User: The target is tRNA-dihydrouridine synthase B from Enterobacterales.

Target sequence: MLPPLPLAEVKRLLCAHVRELHDFYGPAKGYRIARKHVSWYLQEHAPNDQFRRTFNAIEDASEQLEALEAYFEILRKQK

Starting nanobody, numbered sequentially: QVKLEESGGGLVQAGGSLRLSCAASGRINSRFIMGWFRQTPGKERELVAAIDWKFDFSHYADSVKGRFTISRDNAKSTVYLQMNSLKPEDTAVYYCAAFDYTSSLDYWGPGTQVTVSS

Predicted starting complex, target first:
């Protein structure tokens, strides 16, 4: 019965989690682990098949975070 | 700092197609998102489609998905909206927009009228 999280909070939590994965596993392995977590998180809160496919093709930790920034900005403008 | 200019609007019969272009002048970098919004009198401006300047993803309003395609040409600093299978309800002023999400600065074009007759 809790209200859905605001978009800004979803972004903050997801980006923080992705940074933690990158830090824990290292950037080379961390970006692969992040793909699964981002897919699960976004399917629940902000699904987009084109973004999922684009995100899963990224092979660089910093670019994953840049893509998330861009995606959430698009979603913010939707409203 | 960034100036946007739309072209390609006009009058078309239902079922027809139009292609909108938006040329940007000024600095466009990888931190920009570009897109198209539309507005009819008495309604709020709505997002139609958006595309990031670096990665290969786009986002569409449900009402245009499958009919409209956004694309970009980074060398020409231009974004396009291919509008197919047009319906009278697509009639609106279409605005090009560019968003620098690192500075929260928004840039808007003057808009171009699209009118779809039945």
């Amino acid at each position: 019965m809790l209200p859905p999280l605001p978009l800004a909070e979803v972004k903050r939590l997801l980006c923080a989690h992705v940074r933690e994965l990158h830090d824990f596993y290292g950037p080379a392995k961390g970006y692969r682990i992040a793909r699964k977590h981002v897919s699960w998180y976004l399917q629940e809160h902000a699904p987009n098949d084109q973004f999922r496919r684009t995100f899963n093709a990224i092979e660089d930790a910093s670019e994953q975070l840049e893509a998330l920034e861009a995606y959430f900005e698009i979603l913010r403008k939707q409203k | 700092q960034v100036k946007l200019e739309e072209s390609g609007g006009g009058l078309v019969q239902a079922g027809g197609s139009l292609r909108l272009s938006c040329a940007a002048s000024g600095r466009i970098n990888s931190r920009f998102i570009m897109g198209w919004f539309r507005q009819t009198p008495g309604k709020e401006r709505e997002l139609v489609a958006a595309i990031d300047w670096k990665f290969d993803f786009s986002h569409y309003a449900d009402s245009v998905k499958g009919r409209f395609t956004i694309s970009r040409d980074n060398a020409k600093s231009t974004v396009y909206l291919q509008m197919n299978s047009l319906k009278p309800e697509d009639t609106a002023v279409y605005y090009c927009a560019a968003f620098d999400y690192t500075s929260s600065l928004d840039y808007w074009g003057p808009g171009t009228q699209v009118t779809v007759s039945s």

Reply: Every structure and binding outcome here is a computational prediction, not a measurement.

User: How would F57W change the binder's engagement with the target?

Reply: It leaves predicted engagement about unchanged. Like Phe57, the tryptophan in CDR2 rests against the target's Gln50, Phe51, Thr54, Ala70, Tyr71 and Ile74, so this largely hydrophobic patch seems to accept either ring. Binder Phe55 gains contact with target Thr54, while binder Ser58 loses a hydrogen bond to Gln50. Phe57 stays.

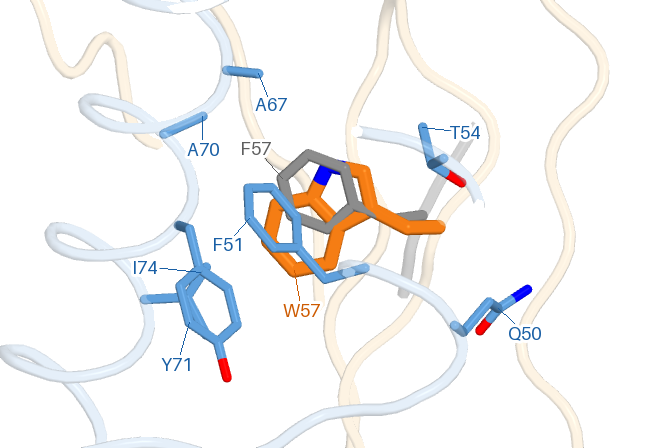
F57W near target Phe51, Tyr71 and Ile74, with the old side chain gray, the new one orange and target residues blue. Dashes in these pictures mark polar contacts in a single prediction; a bond that most other predictions lack is treated as absent in the text.

User: Is F55N beneficial, detrimental or neutral?

Reply: Detrimental, by prediction. Phe55 in CDR2 covers the target's Ile58, Glu63, Glu66 and Ala67, whereas asparagine reaches only Thr54. Binder Lys54 also stops packing against Glu63. A small polar group probably cannot replace the ring's broad surface, so Phe55 stays.

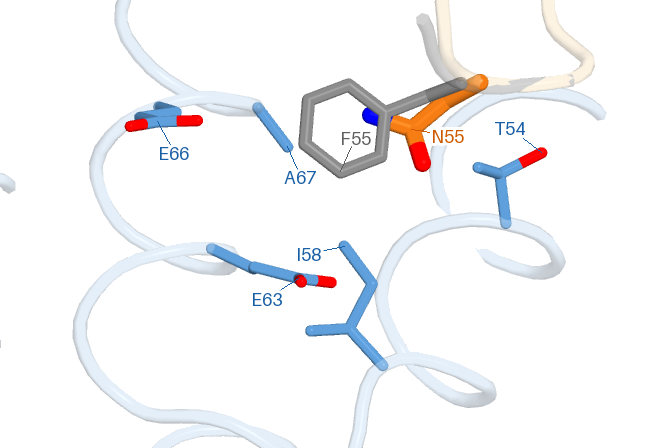
F55N with target Thr54, Ile58, Glu63, Glu66 and Ala67.

User: What happens to affinity when D52N is introduced?

Reply: Predicted affinity falls, and the mutation is dropped. Both residues merely graze target Ala70, though binder Lys54 loses its packing against Glu63. Asp52 may help shape CDR2, but the contacts don't settle this.

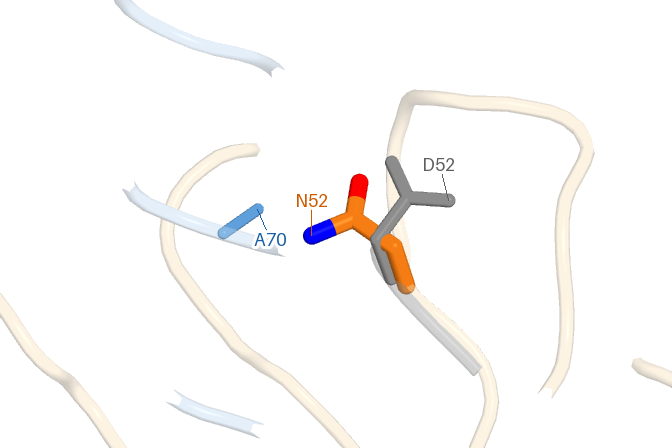
D52N beside target Ala70.

User: How would Y101F and D106P together change engagement?

Reply: They greatly weaken predicted engagement. In the current lead's CDR3, Tyr101 lies against the target's Glu69, Ala70 and Glu73, and Asp106 forms a salt bridge with Lys77. The mutant has no reliable pose and is discarded. Proline removes the charge and may distort the loop, but the two mutations cannot be separated.

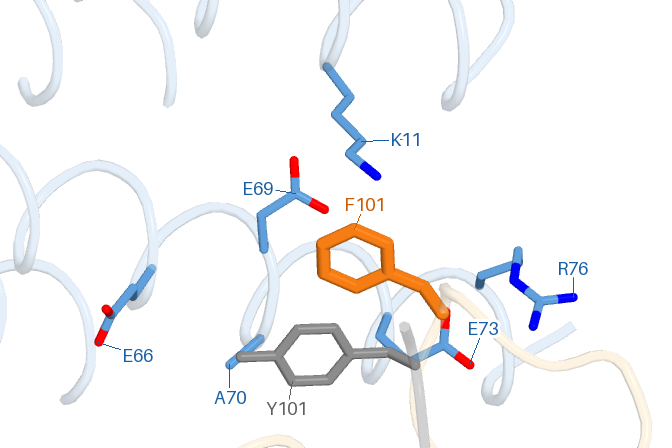
Y101F overlaid on the earlier design's pose, near target Glu69, Ala70 and Glu73.

User: Which label fits D56G with D106E: beneficial, detrimental or neutral?

Reply: Beneficial in the predictions, and this mutant becomes the current lead. Asp56 in CDR2 has no stable target contact, while glycine brushes Gln50. The longer Glu106 keeps the salt bridge to target Lys77 without Asp106's closeness to the like-charged Glu73. Less repulsion or a more flexible CDR2 could help, but neither mutation is isolated.

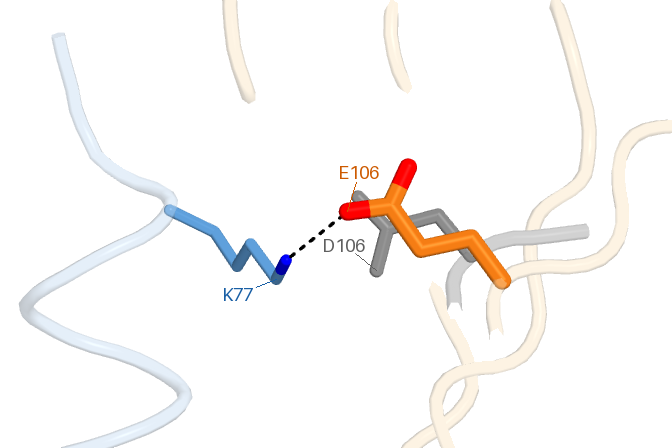
D106E with target Lys77.

User: What happens to affinity with A50M and F57Q?

Reply: Predicted affinity falls sharply, so neither is kept. In CDR2, Met50 extends alanine's contact with target Ile74 to Lys77 and Gln78. Gln57 hydrogen-bonds to the backbone of target Ala67 but gives up the ring's contacts with Ala70, Tyr71 and Ile74, and binder Ile33 loses Ala70. Lost hydrophobic packing is a plausible cause, though methionine's bulk may contribute.

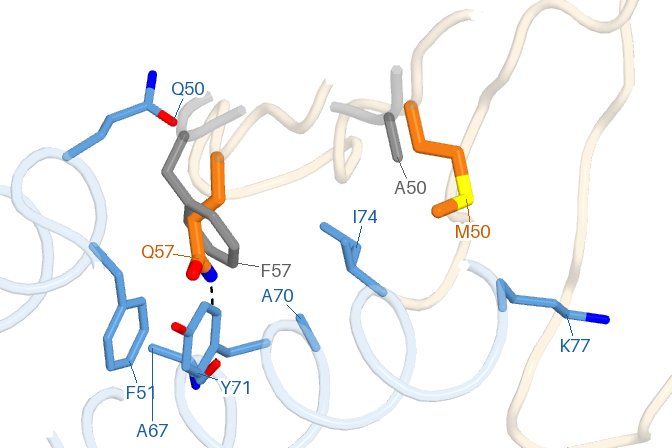
F57Q and A50M near target Phe51, Ala67, Tyr71, Ile74 and Lys77.

User: How would K54D change engagement?

Reply: It greatly weakens modelled engagement. Lys54 in CDR2 forms salt bridges with the target's Glu63 and Glu66, and with aspartate no dependable pose emerges. Reversing the charge likely turns attraction into repulsion. Lys54 stays.

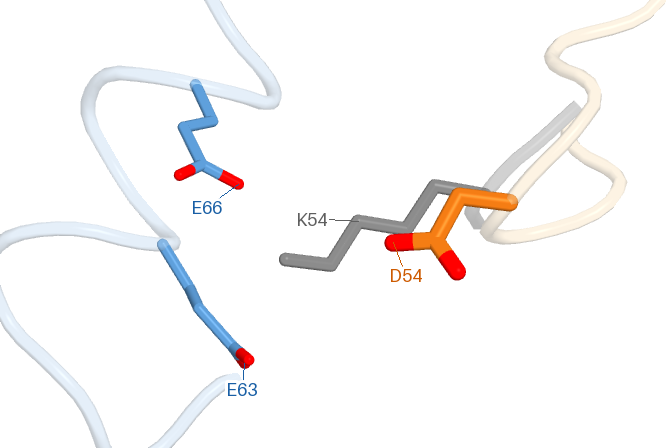
K54D overlaid on the earlier design's pose, with target Glu63 and Glu66.

User: Would you call F32L beneficial, detrimental or neutral?

Reply: Neutral, as computed. Neither side chain at this CDR1 position touches the target consistently, which probably explains the tolerance. Phe32 stays.

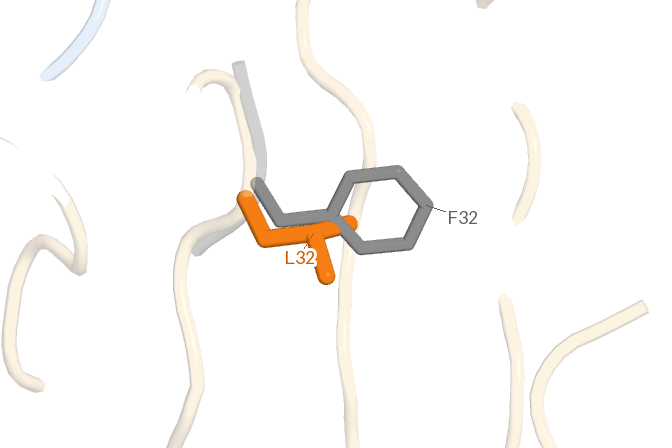
F32L, with no target residue close enough to draw.

User: What does F57P do to affinity?

Reply: Predicted affinity drops steeply. Phe57 spans the target's Phe51, Thr54, Ala70, Tyr71 and Ile74, while the proline mutant cannot be placed with confidence and is rejected. Proline removes the aromatic surface and constrains the backbone, and either could matter.

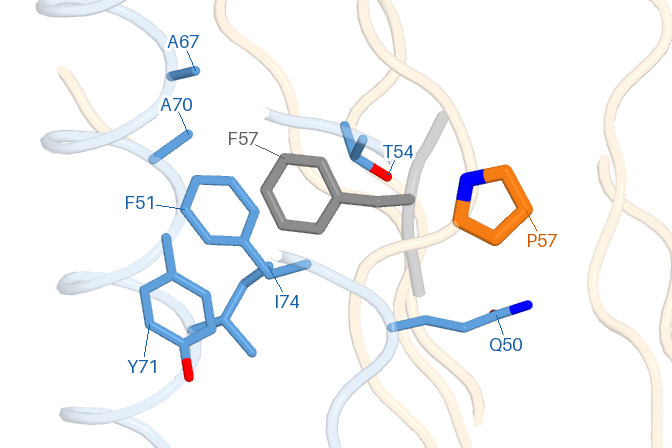
F57P with target Phe51, Thr54, Ala70, Tyr71 and Ile74.

User: How would S58R with Y101F change engagement?

Reply: The pair weakens predicted engagement and is dropped. Ser58 in CDR2 makes backbone hydrogen bonds to the target's Asn48 and Gln50, plus a side-chain bond to Gln50, whereas arginine only skims them. Phe101 keeps tyrosine's contacts. That suggests the bulky arginine is the problem, without isolating it.

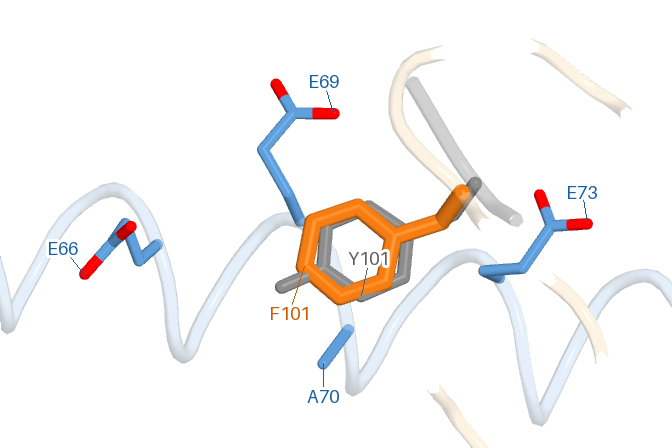
Y101F with target Glu66, Glu69, Ala70 and Glu73.

User: Is H59Q beneficial, detrimental or neutral?

Reply: Beneficial, by prediction, giving a new current lead. His59 in CDR2 contacts the target's Ile74 and Gln78 and hydrogen-bonds to Gln78. Glutamine keeps all this and adds a bond to Asn48, while the backbone of binder Tyr60 gains one to Gln78. Linking the target's two amides may be what helps.

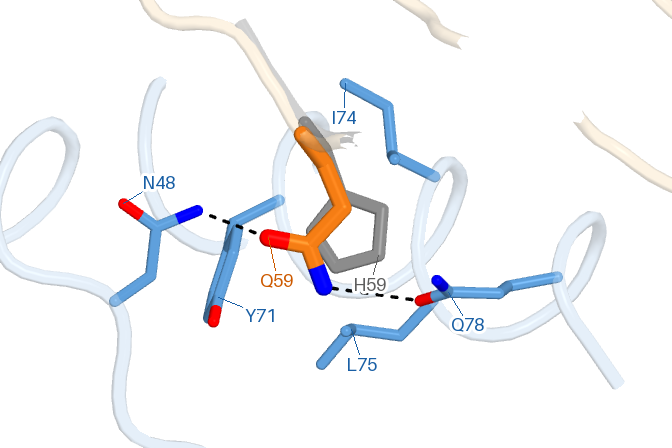
H59Q with target Asn48, Ile74, Leu75 and Gln78.

User: What happens to affinity with R31N?

Reply: Predicted affinity holds about steady. Arg31 in CDR1 forms a salt bridge with target Glu66, and asparagine makes no lasting contact. The bridge seems dispensable, perhaps because binder Lys54 also pairs with Glu66. Arg31 stays.

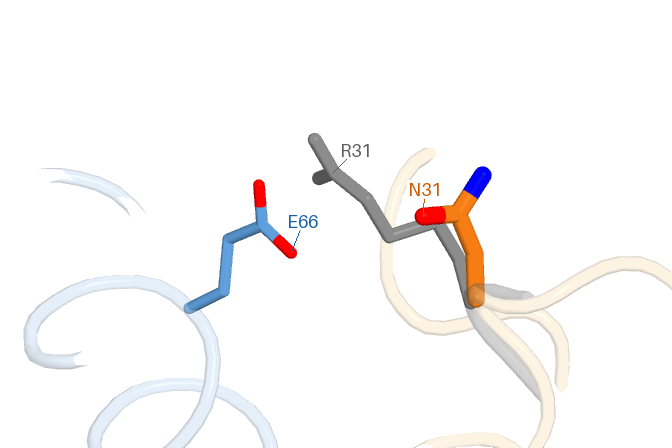
R31N with target Glu66.

User: How would D100T change engagement?

Reply: It strengthens predicted engagement, and the mutant becomes the current lead. Asp100 in CDR3 has no consistent target contact, and threonine only grazes Glu73. However, the binder's Phe99 now meets Glu73, and its framework Phe37 reaches Lys77. Removing a negative charge near this acidic surface may let the loop settle closer.

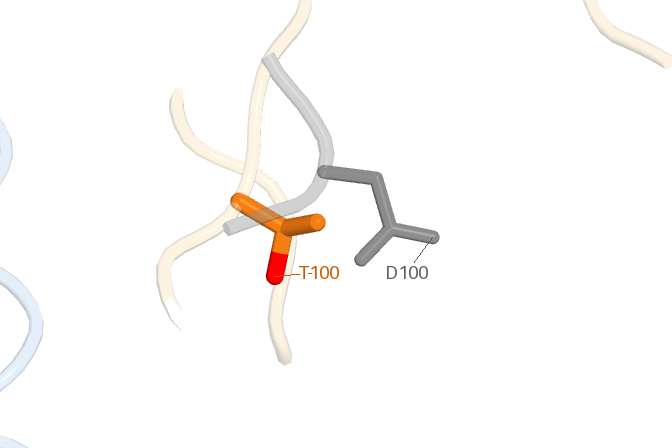
D100T, with no target residue close enough to draw.

User: Which label fits F99P: beneficial, detrimental or neutral?

Reply: Strongly detrimental in the predictions. Phe99 in CDR3 lies against the target's Glu73 and Lys77. Proline retains only Lys77, which binder Phe37 no longer touches. The ring probably covers the nonpolar stems of those side chains, and proline may also bend the loop. Phe99 stays.

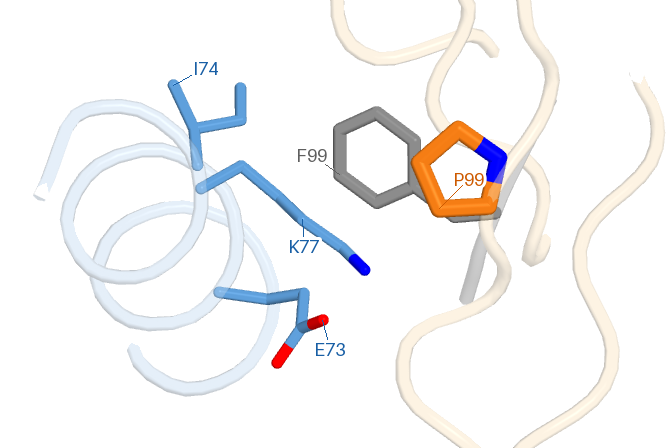
F99P with target Glu73, Ile74 and Lys77.

User: What does S58T do to affinity?

Reply: Computed affinity barely moves. Threonine keeps the backbone hydrogen bonds to the target's Asn48 and Gln50 but loses serine's side-chain bond, while binder Phe99 picks up Ile74. The backbone bonds seem to matter more. Ser58 stays.

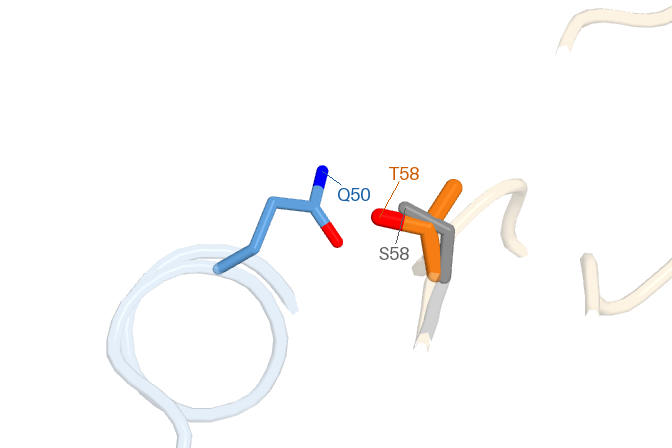
S58T with target Gln50.

User: How would Y101H change engagement?

Reply: It leaves modelled engagement much the same. Histidine lies against the target's Glu69, Ala70 and Glu73 as tyrosine does, suggesting that a flat ring is enough. Tyr101 stays.

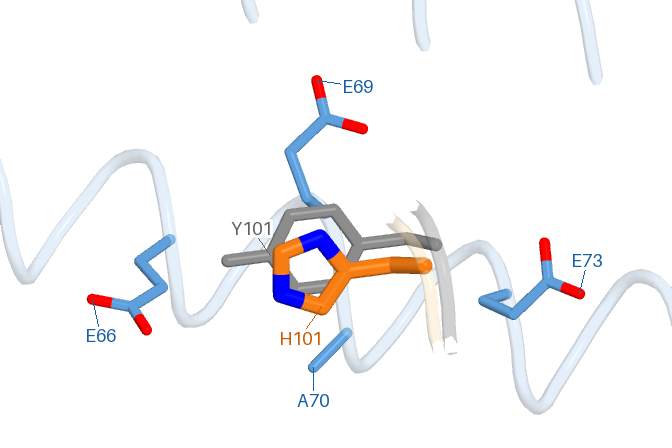
Y101H with target Glu66, Glu69, Ala70 and Glu73.

User: Is S58D beneficial, detrimental or neutral?

Reply: Neutral, by prediction. Like threonine, aspartate loses the side-chain bond to target Gln50 but preserves the backbone bonds to Asn48 and Gln50. Compact residues appear to fit here even when charged. Ser58 stays.

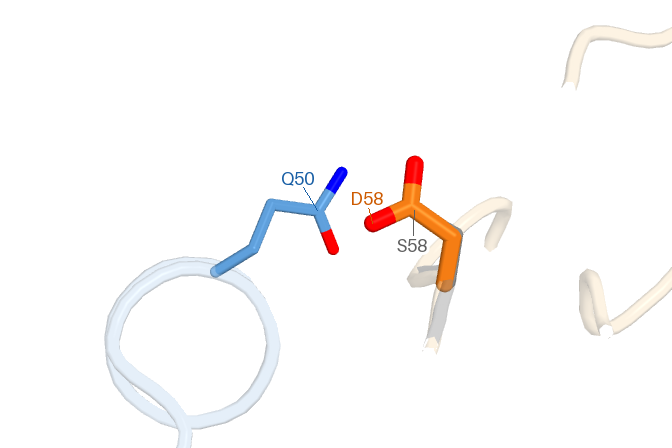
S58D with target Gln50.

User: What happens to affinity with Q59D?

Reply: Predicted affinity holds roughly steady. Aspartate still hydrogen-bonds to the target's Asn48 and Gln78, but loses glutamine's packing against Ile74, Leu75 and Gln78, and binder Tyr60 loses its backbone bond. The two retained bonds may be what counts. Gln59 stays.

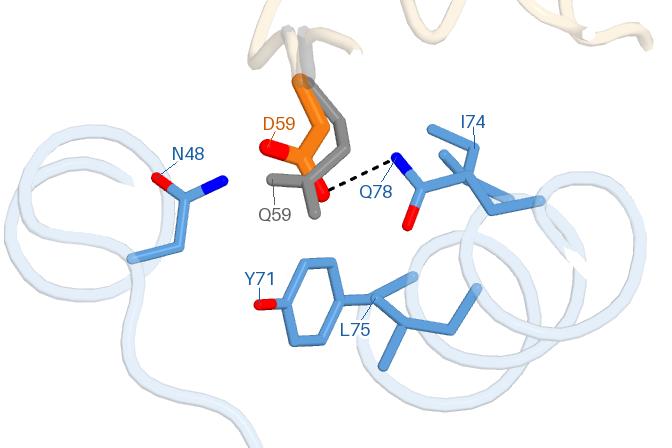
Q59D with target Asn48, Ile74, Leu75 and Gln78.

User: Which design is best overall?

Reply: The one carrying D56G, H59Q, D100T and D106E. It is predicted to bind far better than the starting nanobody, with a confidently modelled interface.

Its sequence: QVKLEESGGGLVQAGGSLRLSCAASGRINSRFIMGWFRQTPGKERELVAAIDWKFGFSQYADSVKGRFTISRDNAKSTVYLQMNSLKPEDTAVYYCAAFTYTSSLEYWGPGTQVTVSS

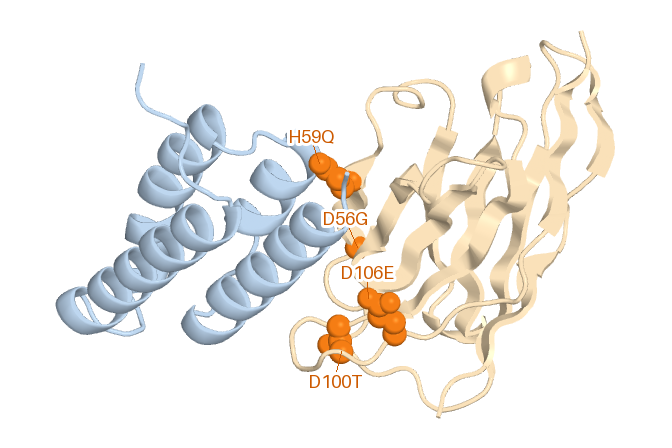
The final complex, with the target pale blue, the binder pale orange and side chains that differ from the start as orange spheres.

User: What does this target want from a binder?

Reply: The predictions favor aromatic rings against its helices: Phe or Trp at binder position 57, Phe at 55 and 99, and a ring such as Tyr or His at 101. The binder's Ile33 and Ala50 add packing around target Ile74.

They also favor complementary charges, with binder Lys54 facing Glu63 and Glu66, and binder Glu106 facing Lys77. Position 58 suits a compact residue that preserves the backbone bonds to target Asn48 and Gln50, and 59 suits Gln or Asp linking Asn48 and Gln78. Asp is preferred over Asn at 52, and Thr over Asp at 100.

The changes to avoid are a negative charge at 54, a small polar residue at 55, and proline at 57 or 99. Gln57, Met50, Arg58 and Pro106 are also suspect, though each appears only alongside another mutation.